# Nanobody design against a Rhizobacter sp. DUF2845 domain-containing protein

Target sequence: MRAPRGALLGAAALALAGTGALATAPADGHYDGTLCVTVAAAPASCGAAEVGLSADSLARVRVSDITFQLWLYPSRVSVVVMHGNMQIHEFESAYAWQGPSLQFADVAKNTRYEVRLGERKP

Starting nanobody, numbered sequentially along the chain: EVQLVESGGGLVQTGGSLRLSCTASGSISSFDLIGWYRQVPGTQYELVAGITSSGRIDYEDSVKGRFTISRDNAKNTLYLQMNSLKPEDTGMYYCAGLWLRYLRYSWGQGTQVTVSS

In silico complex, binder last:
């Protein structure tokens, strides 16, 4: 966590936050949640998830033994899918928060992802 | 839905070899991860060896150098060559494939490997 120098604080960072009209980002911490996956027009497949939001713009979404590591850059997310310590997939996407819902897509595979945050855990 | 059927298990002496096969009823190249699991006594399965759809291969540390995973996409078959077998390799071995779109695995029924002293 490095503070930016004061003179350059950040019209650029404010512009990249771009989300003032959309919603305040959820607080860092651990949440119960749900991950839903939709391929093309098929029905969604959903599973219970454990979600960690950390200060360094990393979100971890774990469904059983699968973990989605989400590196949330200002305009794009880098997604790395892990099985234990093994990377099994990766892609990049635009993303959006809508309240407690984080949405992104693997466009090459016509697949949409939604992470729904539930209650924050102590 | 793809069914997976294992074969090739059996009884072998320490230092021996076995080759496990897993035949799929459909394309194995469509799995995001396909691999061999064995049951850890008590509570959980562990991935012994796996292949991703991109061809990345990984092994559990205790089997590196002794086991080799491979696949034949034309035959929809996954293999595990098990050399230099030890008694601690004894267990039920399962073939499993993961599709991320279902957040679930397809599992075979397992094949027993028993390594005697």
């Amino acid at each position: 966590m490095r503070a930016p120098r004061g003179a350059l604080l950040g019209a650029a960072a404010l512009a990249l936050a771009g989300t003032g009209a959309l919603a305040t980002a959820p607080a860092d911490g651990h949440y119960d949640g749900t991950l839903c996956v939709t391929v093309a027009a098929a029905p969604a497949s959903c599973g219970a998830a454990e979600v960690g939001l950390s200060a360094d713009s990393l979100a971890r979404v774990r469904v059983s033994d699968i973990t989605f590591q989400l590196w949330l850059y200002p305009s794009r997310v880098s997604v790395v899918v892990m099985h234990g310590n093994m990377q099994i997939h990766e892609f990049e996407s635009a993303y959006a928060w809508q309240g407690p819902s984080l949405q992104f897509a693997d466009v090459a595979k016509n697949t949409r992802y939604e992470v729904r945050l539930g209650e924050r855990k102590p | 839905e793809v069914q997976l059927v294992e074969s090739g298990g059996g009884l072998v002496q320490t230092g021996g070899s076995l080759r496990l096969s897993c035949t799929a009823s459909g394309s194995i190249s469509s799995f995001d991860l396909i691999g061999w699991y064995r049951q850890v006594p008590g509570t959980q399965y562990e991935l012994v060896a796996g292949i991703t759809s991109s061809g990345r291969i990984d092994y559990e540390d205790s089997v590196k150098g002794r086991f080799t995973i491979s696949r034949d996409n034309a035959k929809n078959t996954l293999y595990l060559q098990m050399n230099s077998l030890k008694p601690e390799d004894t267990g039920m071995y399962y073939c499993a494939g993961l599709w991320l779109r279902y957040l679930r695995y397809s599992w075979g029924q397992g094949t027993q490997v028993t390594v005697s002293s």

All structures and outcomes here are computed predictions, with no affinity measured.

## 1. R101F

In the starting design, the first baseline, CDR3 residue R101 rests against target V39 and hydrogen-bonds through its backbone to target S45. With R101F, predicted affinity worsens. F101 still meets V39 but lacks the hydrogen bond. A rigid ring may fit here less easily than flexible arginine.

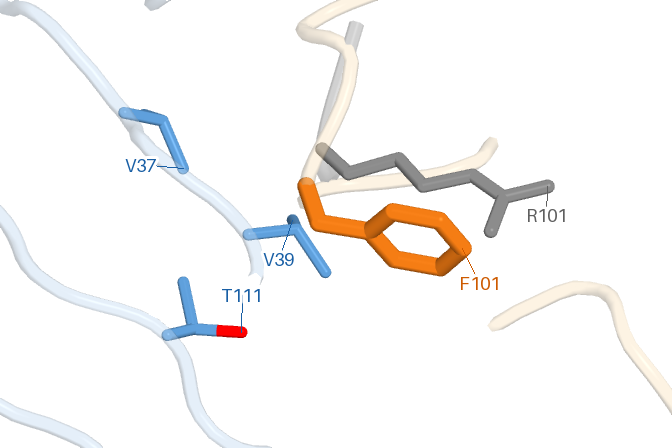
R101F beside target V37, V39 and T111, with the old side chain gray, the new one orange and target residues blue. Here and below, any dashes link polar atoms that lie close in one sampled model; the description keeps to bonds found in a majority of the models.

## 2. S54D and R101F

This mutant pairs R101F, beside target V39 and S45, with a substitution at CDR2 residue S54, which has no persistent target contact. In the model, the pair seems strongly unfavorable to binding. D54 also finds no steady partner, while F101 keeps both the V39 contact and the backbone bond. The drop exceeds that of R101F alone, suggesting a cost from D54 that the contacts do not explain.

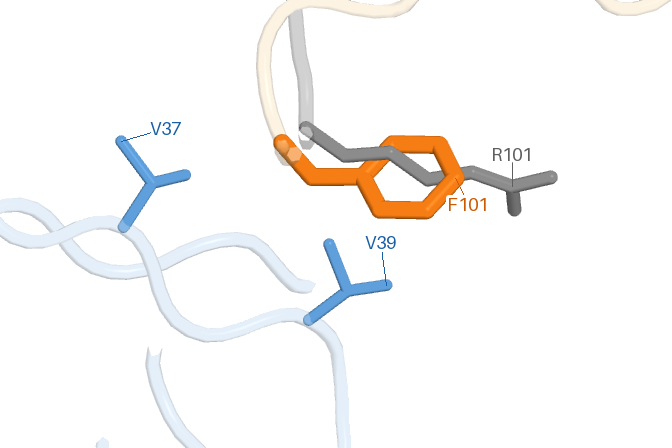
R101F with target V37 and V39.

## 3. L100I and Y105R

In CDR3, L100 lies against target V81, I88 and H89, while Y105 contacts and hydrogen-bonds to target D65 and H83. Here L100I and Y105R raise predicted binding, and the mutant becomes the baseline.

I100 keeps leucine's partners and also reaches target F68. R105 forms a salt bridge with D65 and retains a hydrogen bond to H83. Better hydrophobic fit and charge pairing are both plausible causes, but their contributions cannot be separated.

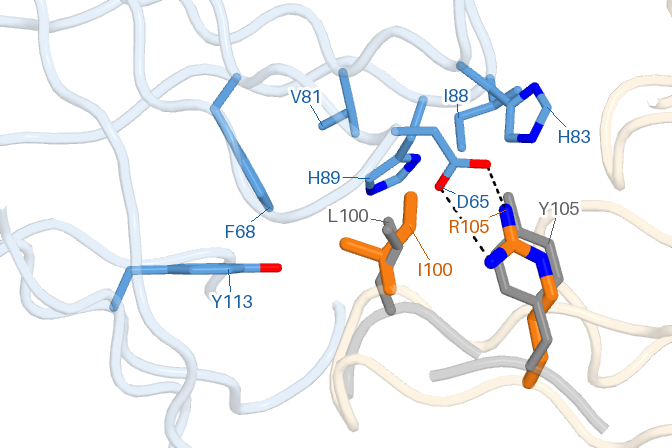
L100I and Y105R among target D65, F68, V81, H83, I88 and H89.

## 4. L33V and L103S

CDR1 residue L33 touches target H83, M86 and I88, and CDR3 residue L103 touches target L35, V37 and C46. Following L33V and L103S, the complex is predicted to be much less stable. The model cannot place the binder reliably, so no new contacts can be assigned. Shrinking both leucines probably removes hydrophobic surface that helps seat it.

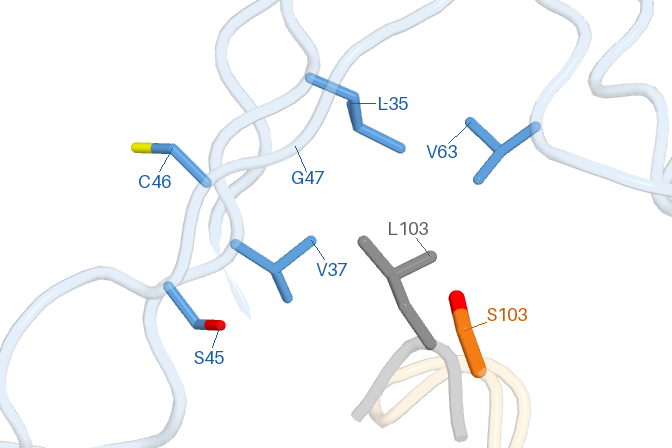
L103S near target L35, V37, C46 and V63.

## 5. T52S

CDR2 residue T52 sits against target M86 and I88. T52S makes for a better predicted binder and is carried forward.

S52 keeps only I88. Binder L33 also loses target M86, and hydrogen bonds disappear between binder Y37 and target H83 and between binder R56 and the backbone of target Q87. Removing a methyl group may ease crowding, but these losses do not explain the gain.

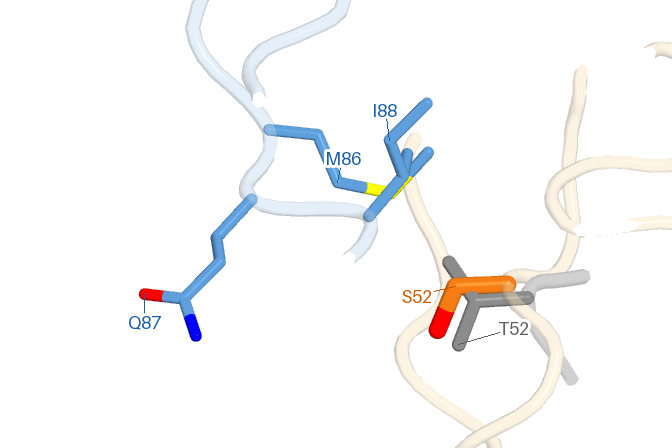
T52S beside target M86, Q87 and I88.

## 6. L33T

Binder L33 now contacts target H83 and I88. With L33T, predicted affinity worsens. T33 keeps both partners and hydrogen-bonds to H83, while binder Y37 gains hydrogen bonds to target D65 and H83, and binder S52 reaches target M86. However, the salt bridge from binder D32 to target K109 is lost, as is the bond from binder R105 to H83. The new polar contacts apparently do not make up for these losses and the smaller hydrophobic surface.

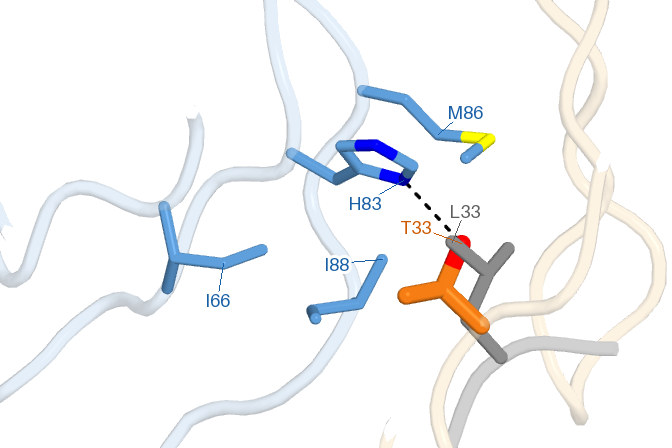
L33T with target I66, H83, M86 and I88.

## 7. G50L

CDR2 residue G50 only grazes target M86. Placed in the baseline, G50L seems strongly unfavorable to modelled binding. L50 presses against target H83 and M86, but binder L47 loses H83 and binder I100 loses target H89. Binder R101 also moves away from the like-charged target K109. The added bulk probably shifts its neighbors out of position.

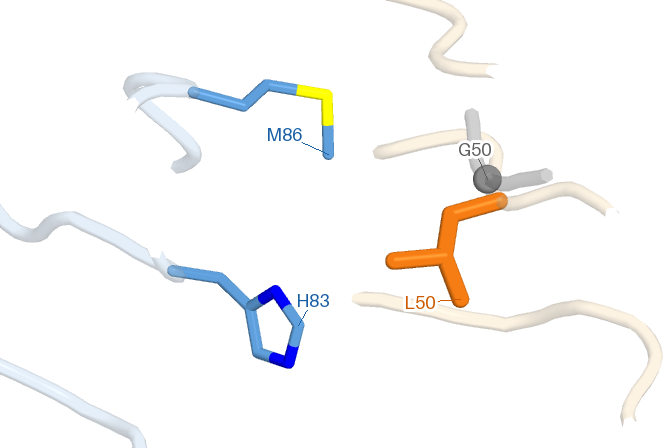
G50L next to target H83 and M86.

## 8. D58H and R101G

CDR2 residue D58 contacts target M86. Binder R101 touches target V39, with its positive charge close to that of target K109. Here D58H and R101G raise predicted binding, and both enter the baseline.

H58 stays against M86, while G101 only brushes target V37, V39 and S45. Binder L33 regains M86 and binder Y37 regains its bond to target H83, though binder L103 loses target L35. Glycine may relieve repulsion and let the loop settle, and histidine may suit methionine better than a carboxylate does. Neither is tested alone.

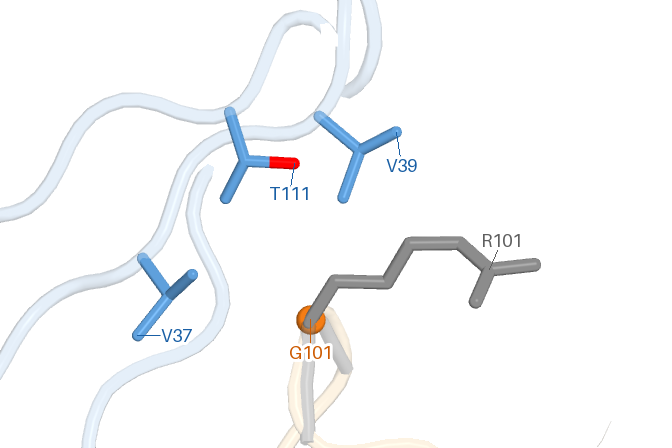
R101G near target V37, V39 and T111.

## 9. L98H and L103F

In CDR3, L98 meets target I66, and L103 meets target V37 and C46. Following L98H and L103F, the modelled complex is much less stable.

H98 trades I66 for target H83, and F103 spreads onto target L35, S45 and V63 as well. Binder L47 gains target M86 and binder S53 bonds to target K109, but binder I100 loses target F68, V81 and H89. The two rings may pry I100 out of its hydrophobic site.

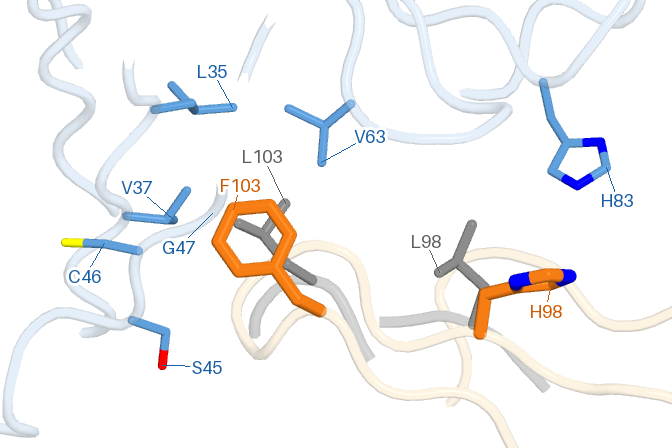
L98H and L103F among target L35, V37, S45, C46, V63 and H83.

## 10. R56T

CDR2 residue R56 lies along target Q87. R56T makes for an essentially unchanged predicted binder, and the baseline keeps arginine. T56 gives up Q87 and just skims target M86, which suggests that the Q87 contact contributes little.

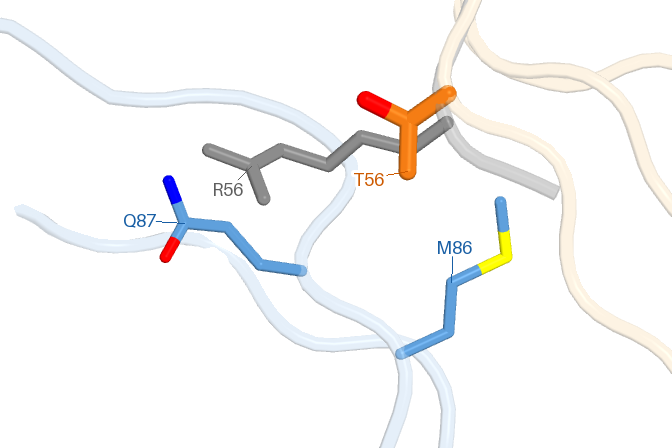
R56T beside target M86 and Q87.

## 11. L98F and G101I

Binder L98 touches target I66, and G101 lightly contacts target V37, V39 and S45. With L98F and G101I, predicted affinity worsens sharply.

F98 adds target I88, and I101 rests on V39. Binder I100 reaches target Y113, and binder L103 reaches target L35 and F68. Meanwhile, binder Y102 loses V39 and binder R105 loses its bond to target H83. The extra bulk likely rearranges CDR3 at a cost that the added contacts do not repay.

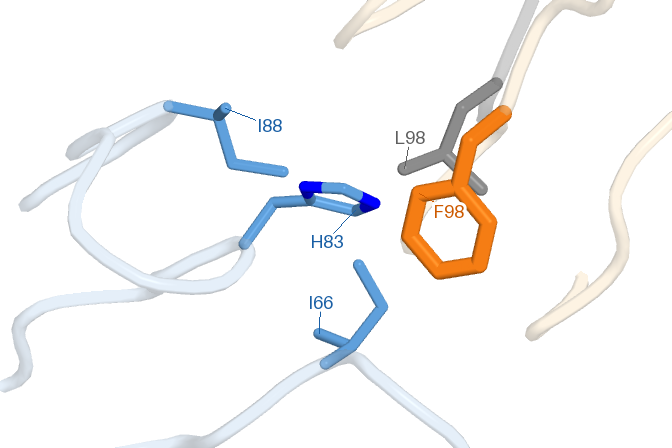
L98F with target I66, H83 and I88.

## 12. L103I and R105E

Binder L103 contacts target V37 and C46, while R105 pairs with target D65 and hydrogen-bonds to target H83. In the baseline, L103I and R105E seem strongly unfavorable to predicted binding.

I103 adds target L35 and V63, but E105 loses the salt bridge and scarcely reaches H83. Binder L98 gains H83 as binder L47 loses it. Reversing the charge near D65 is a likely cause, although L103I may contribute.

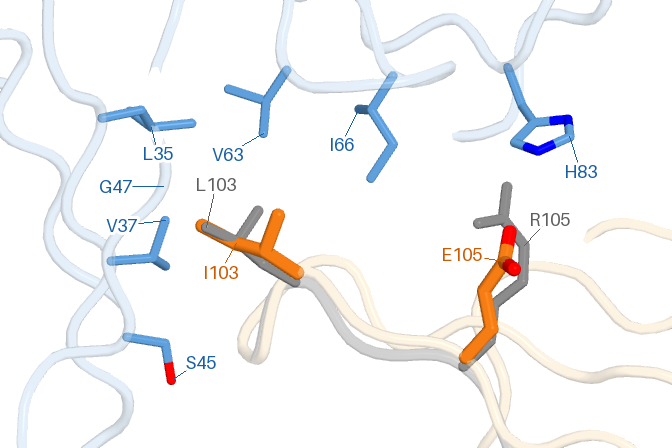
L103I and R105E with target L35, V37, V63, I66 and H83.

## 13. R56Q and L103R

Binder R56 touches target Q87, and L103 touches target V37 and C46. Here R56Q and L103R greatly lower predicted binding. Q56 makes only glancing contact with target M86 and Q87. R103 keeps leucine's partners and hydrogen-bonds to target S45 and the backbone of S45 and C46. Since position 56 tolerates threonine, suspicion falls on R103, whose charge may be costly in a largely nonpolar patch.

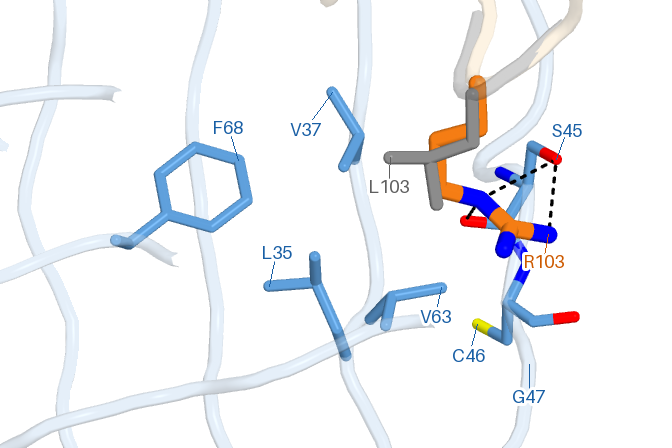
L103R among target L35, V37, S45, C46 and F68.

## 14. G101H

Binder G101 sits at the edge of target V37, V39 and S45. Following G101H, the complex is predicted to be much less stable. H101 contacts V39 and bonds through its backbone to S45, and binder L103 gains target F68, but binder Y102 loses V39. This single substitution suggests that the loop benefits from glycine's small size or backbone freedom.

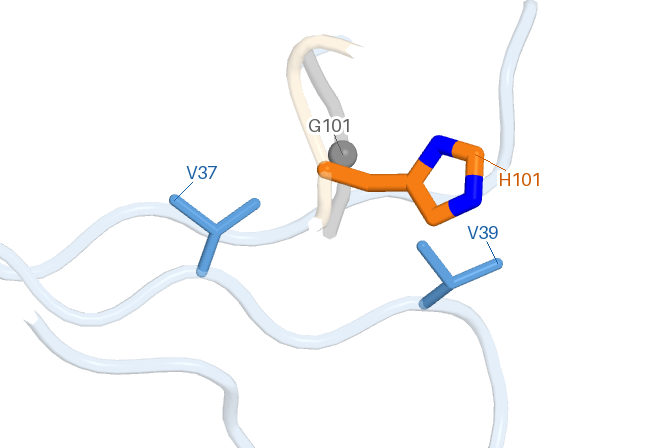
G101H beside target V37 and V39.

## 15. L33F and Y102R

Binder L33 contacts target H83, M86 and I88, and CDR3 residue Y102 covers target V39. L33F and Y102R make for a worse predicted binder.

F33 keeps the same partners, while R102 leaves V39 and only grazes target S45. Binder L103 gains target L35 and F68, but binder L47 loses its contact with H83 and binder R105 loses its bond to it. Crowding around H83 or removing the tyrosine from V39 could be responsible.

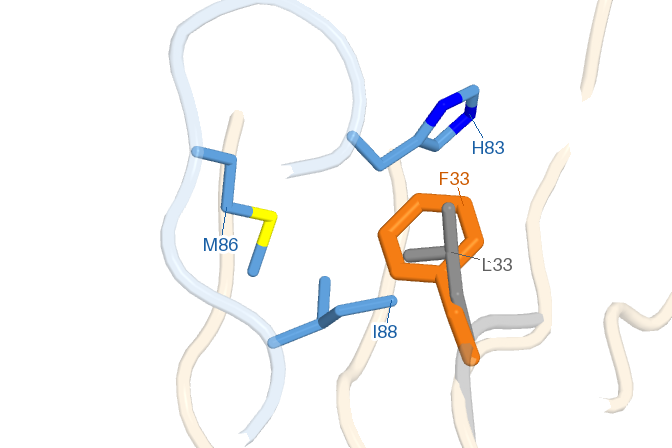
L33F with target H83, M86 and I88.

## 16. I100L and G101R

These substitutions restore the starting residues. Binder I100 contacts target F68, V81, I88 and H89, and G101 skims target V37, V39 and S45. With I100L and G101R, predicted affinity worsens. L100 no longer reaches F68, and R101 meets V39 while binder Y102 loses it. This fits a preference for isoleucine and glycine without isolating either.

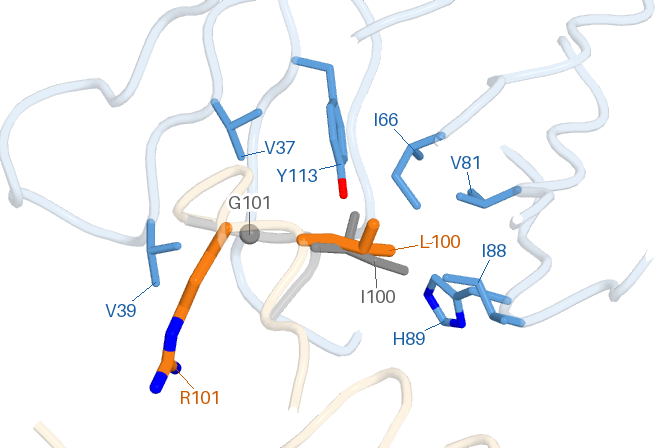
I100L and G101R among target V37, V39, V81, I88 and H89.

## 17. D32Q and G101W

CDR1 residue D32 forms a salt bridge with target K109, and G101 lies lightly against target V37, V39 and S45. In the model, D32Q and G101W seem strongly unfavorable to binding. Q32 loses the bridge and touches target H89, while W101 rests on V39. Binder L103 gains target L35, but binder I100 loses target I88. Both the missing charge pair and the bulky ring may contribute.

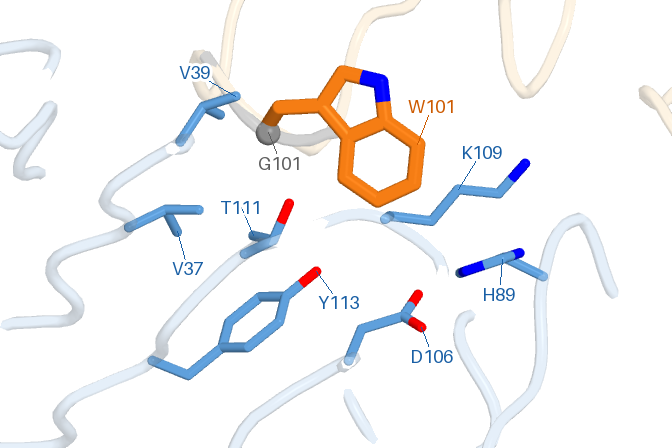
G101W near target V37, V39, H89 and K109.

## Final design

The best design overall is mutant 8, carrying T52S, D58H, L100I, R101G and Y105R. It is predicted to bind far better than the start, with a confidently modelled interface.

Final sequence: EVQLVESGGGLVQTGGSLRLSCTASGSISSFDLIGWYRQVPGTQYELVAGISSSGRIHYEDSVKGRFTISRDNAKNTLYLQMNSLKPEDTGMYYCAGLWIGYLRRSWGQGTQVTVSS

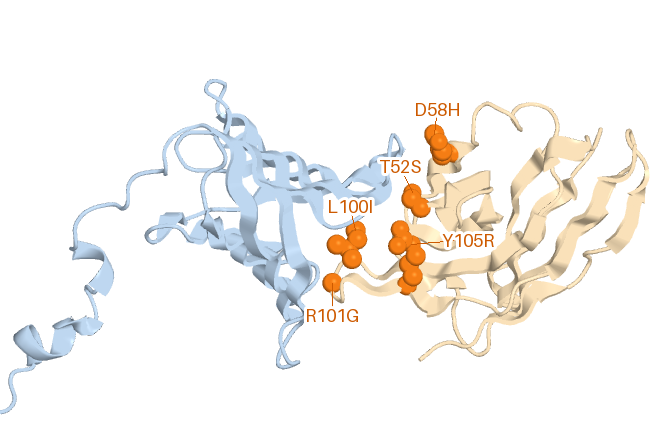
The final complex, with the target pale blue, the binder pale orange and side chains that differ from the start as orange spheres.

## What the target wants

The predictions favor medium-sized aliphatic side chains against the target's largely hydrophobic strands. Binder I100 meets target F68, V81, I88 and H89, binder L98 meets target I66, and binder L103 meets target V37 and C46. Binder L33 covers target H83, M86 and I88, with framework Y37 and L47 also supporting H83.

Complementary charges accompany this core: binder D32 pairs with target K109, and binder R105 with target D65. Small residues are favored at binder positions 50, 52 and 101, with glycine at 101 apparently leaving room for Y102 on target V39. Binder H58 lies against target M86, though its own contribution is uncertain, and position 56 accepts arginine or threonine.

The predictions argue against bulk at binder positions 50 and 101 and threonine at 33. Less directly, because the evidence comes from paired substitutions, they disfavor rings at 98, replacing L103, and disrupting either salt bridge. Extra contacts are a poor guide when they come at the expense of existing ones.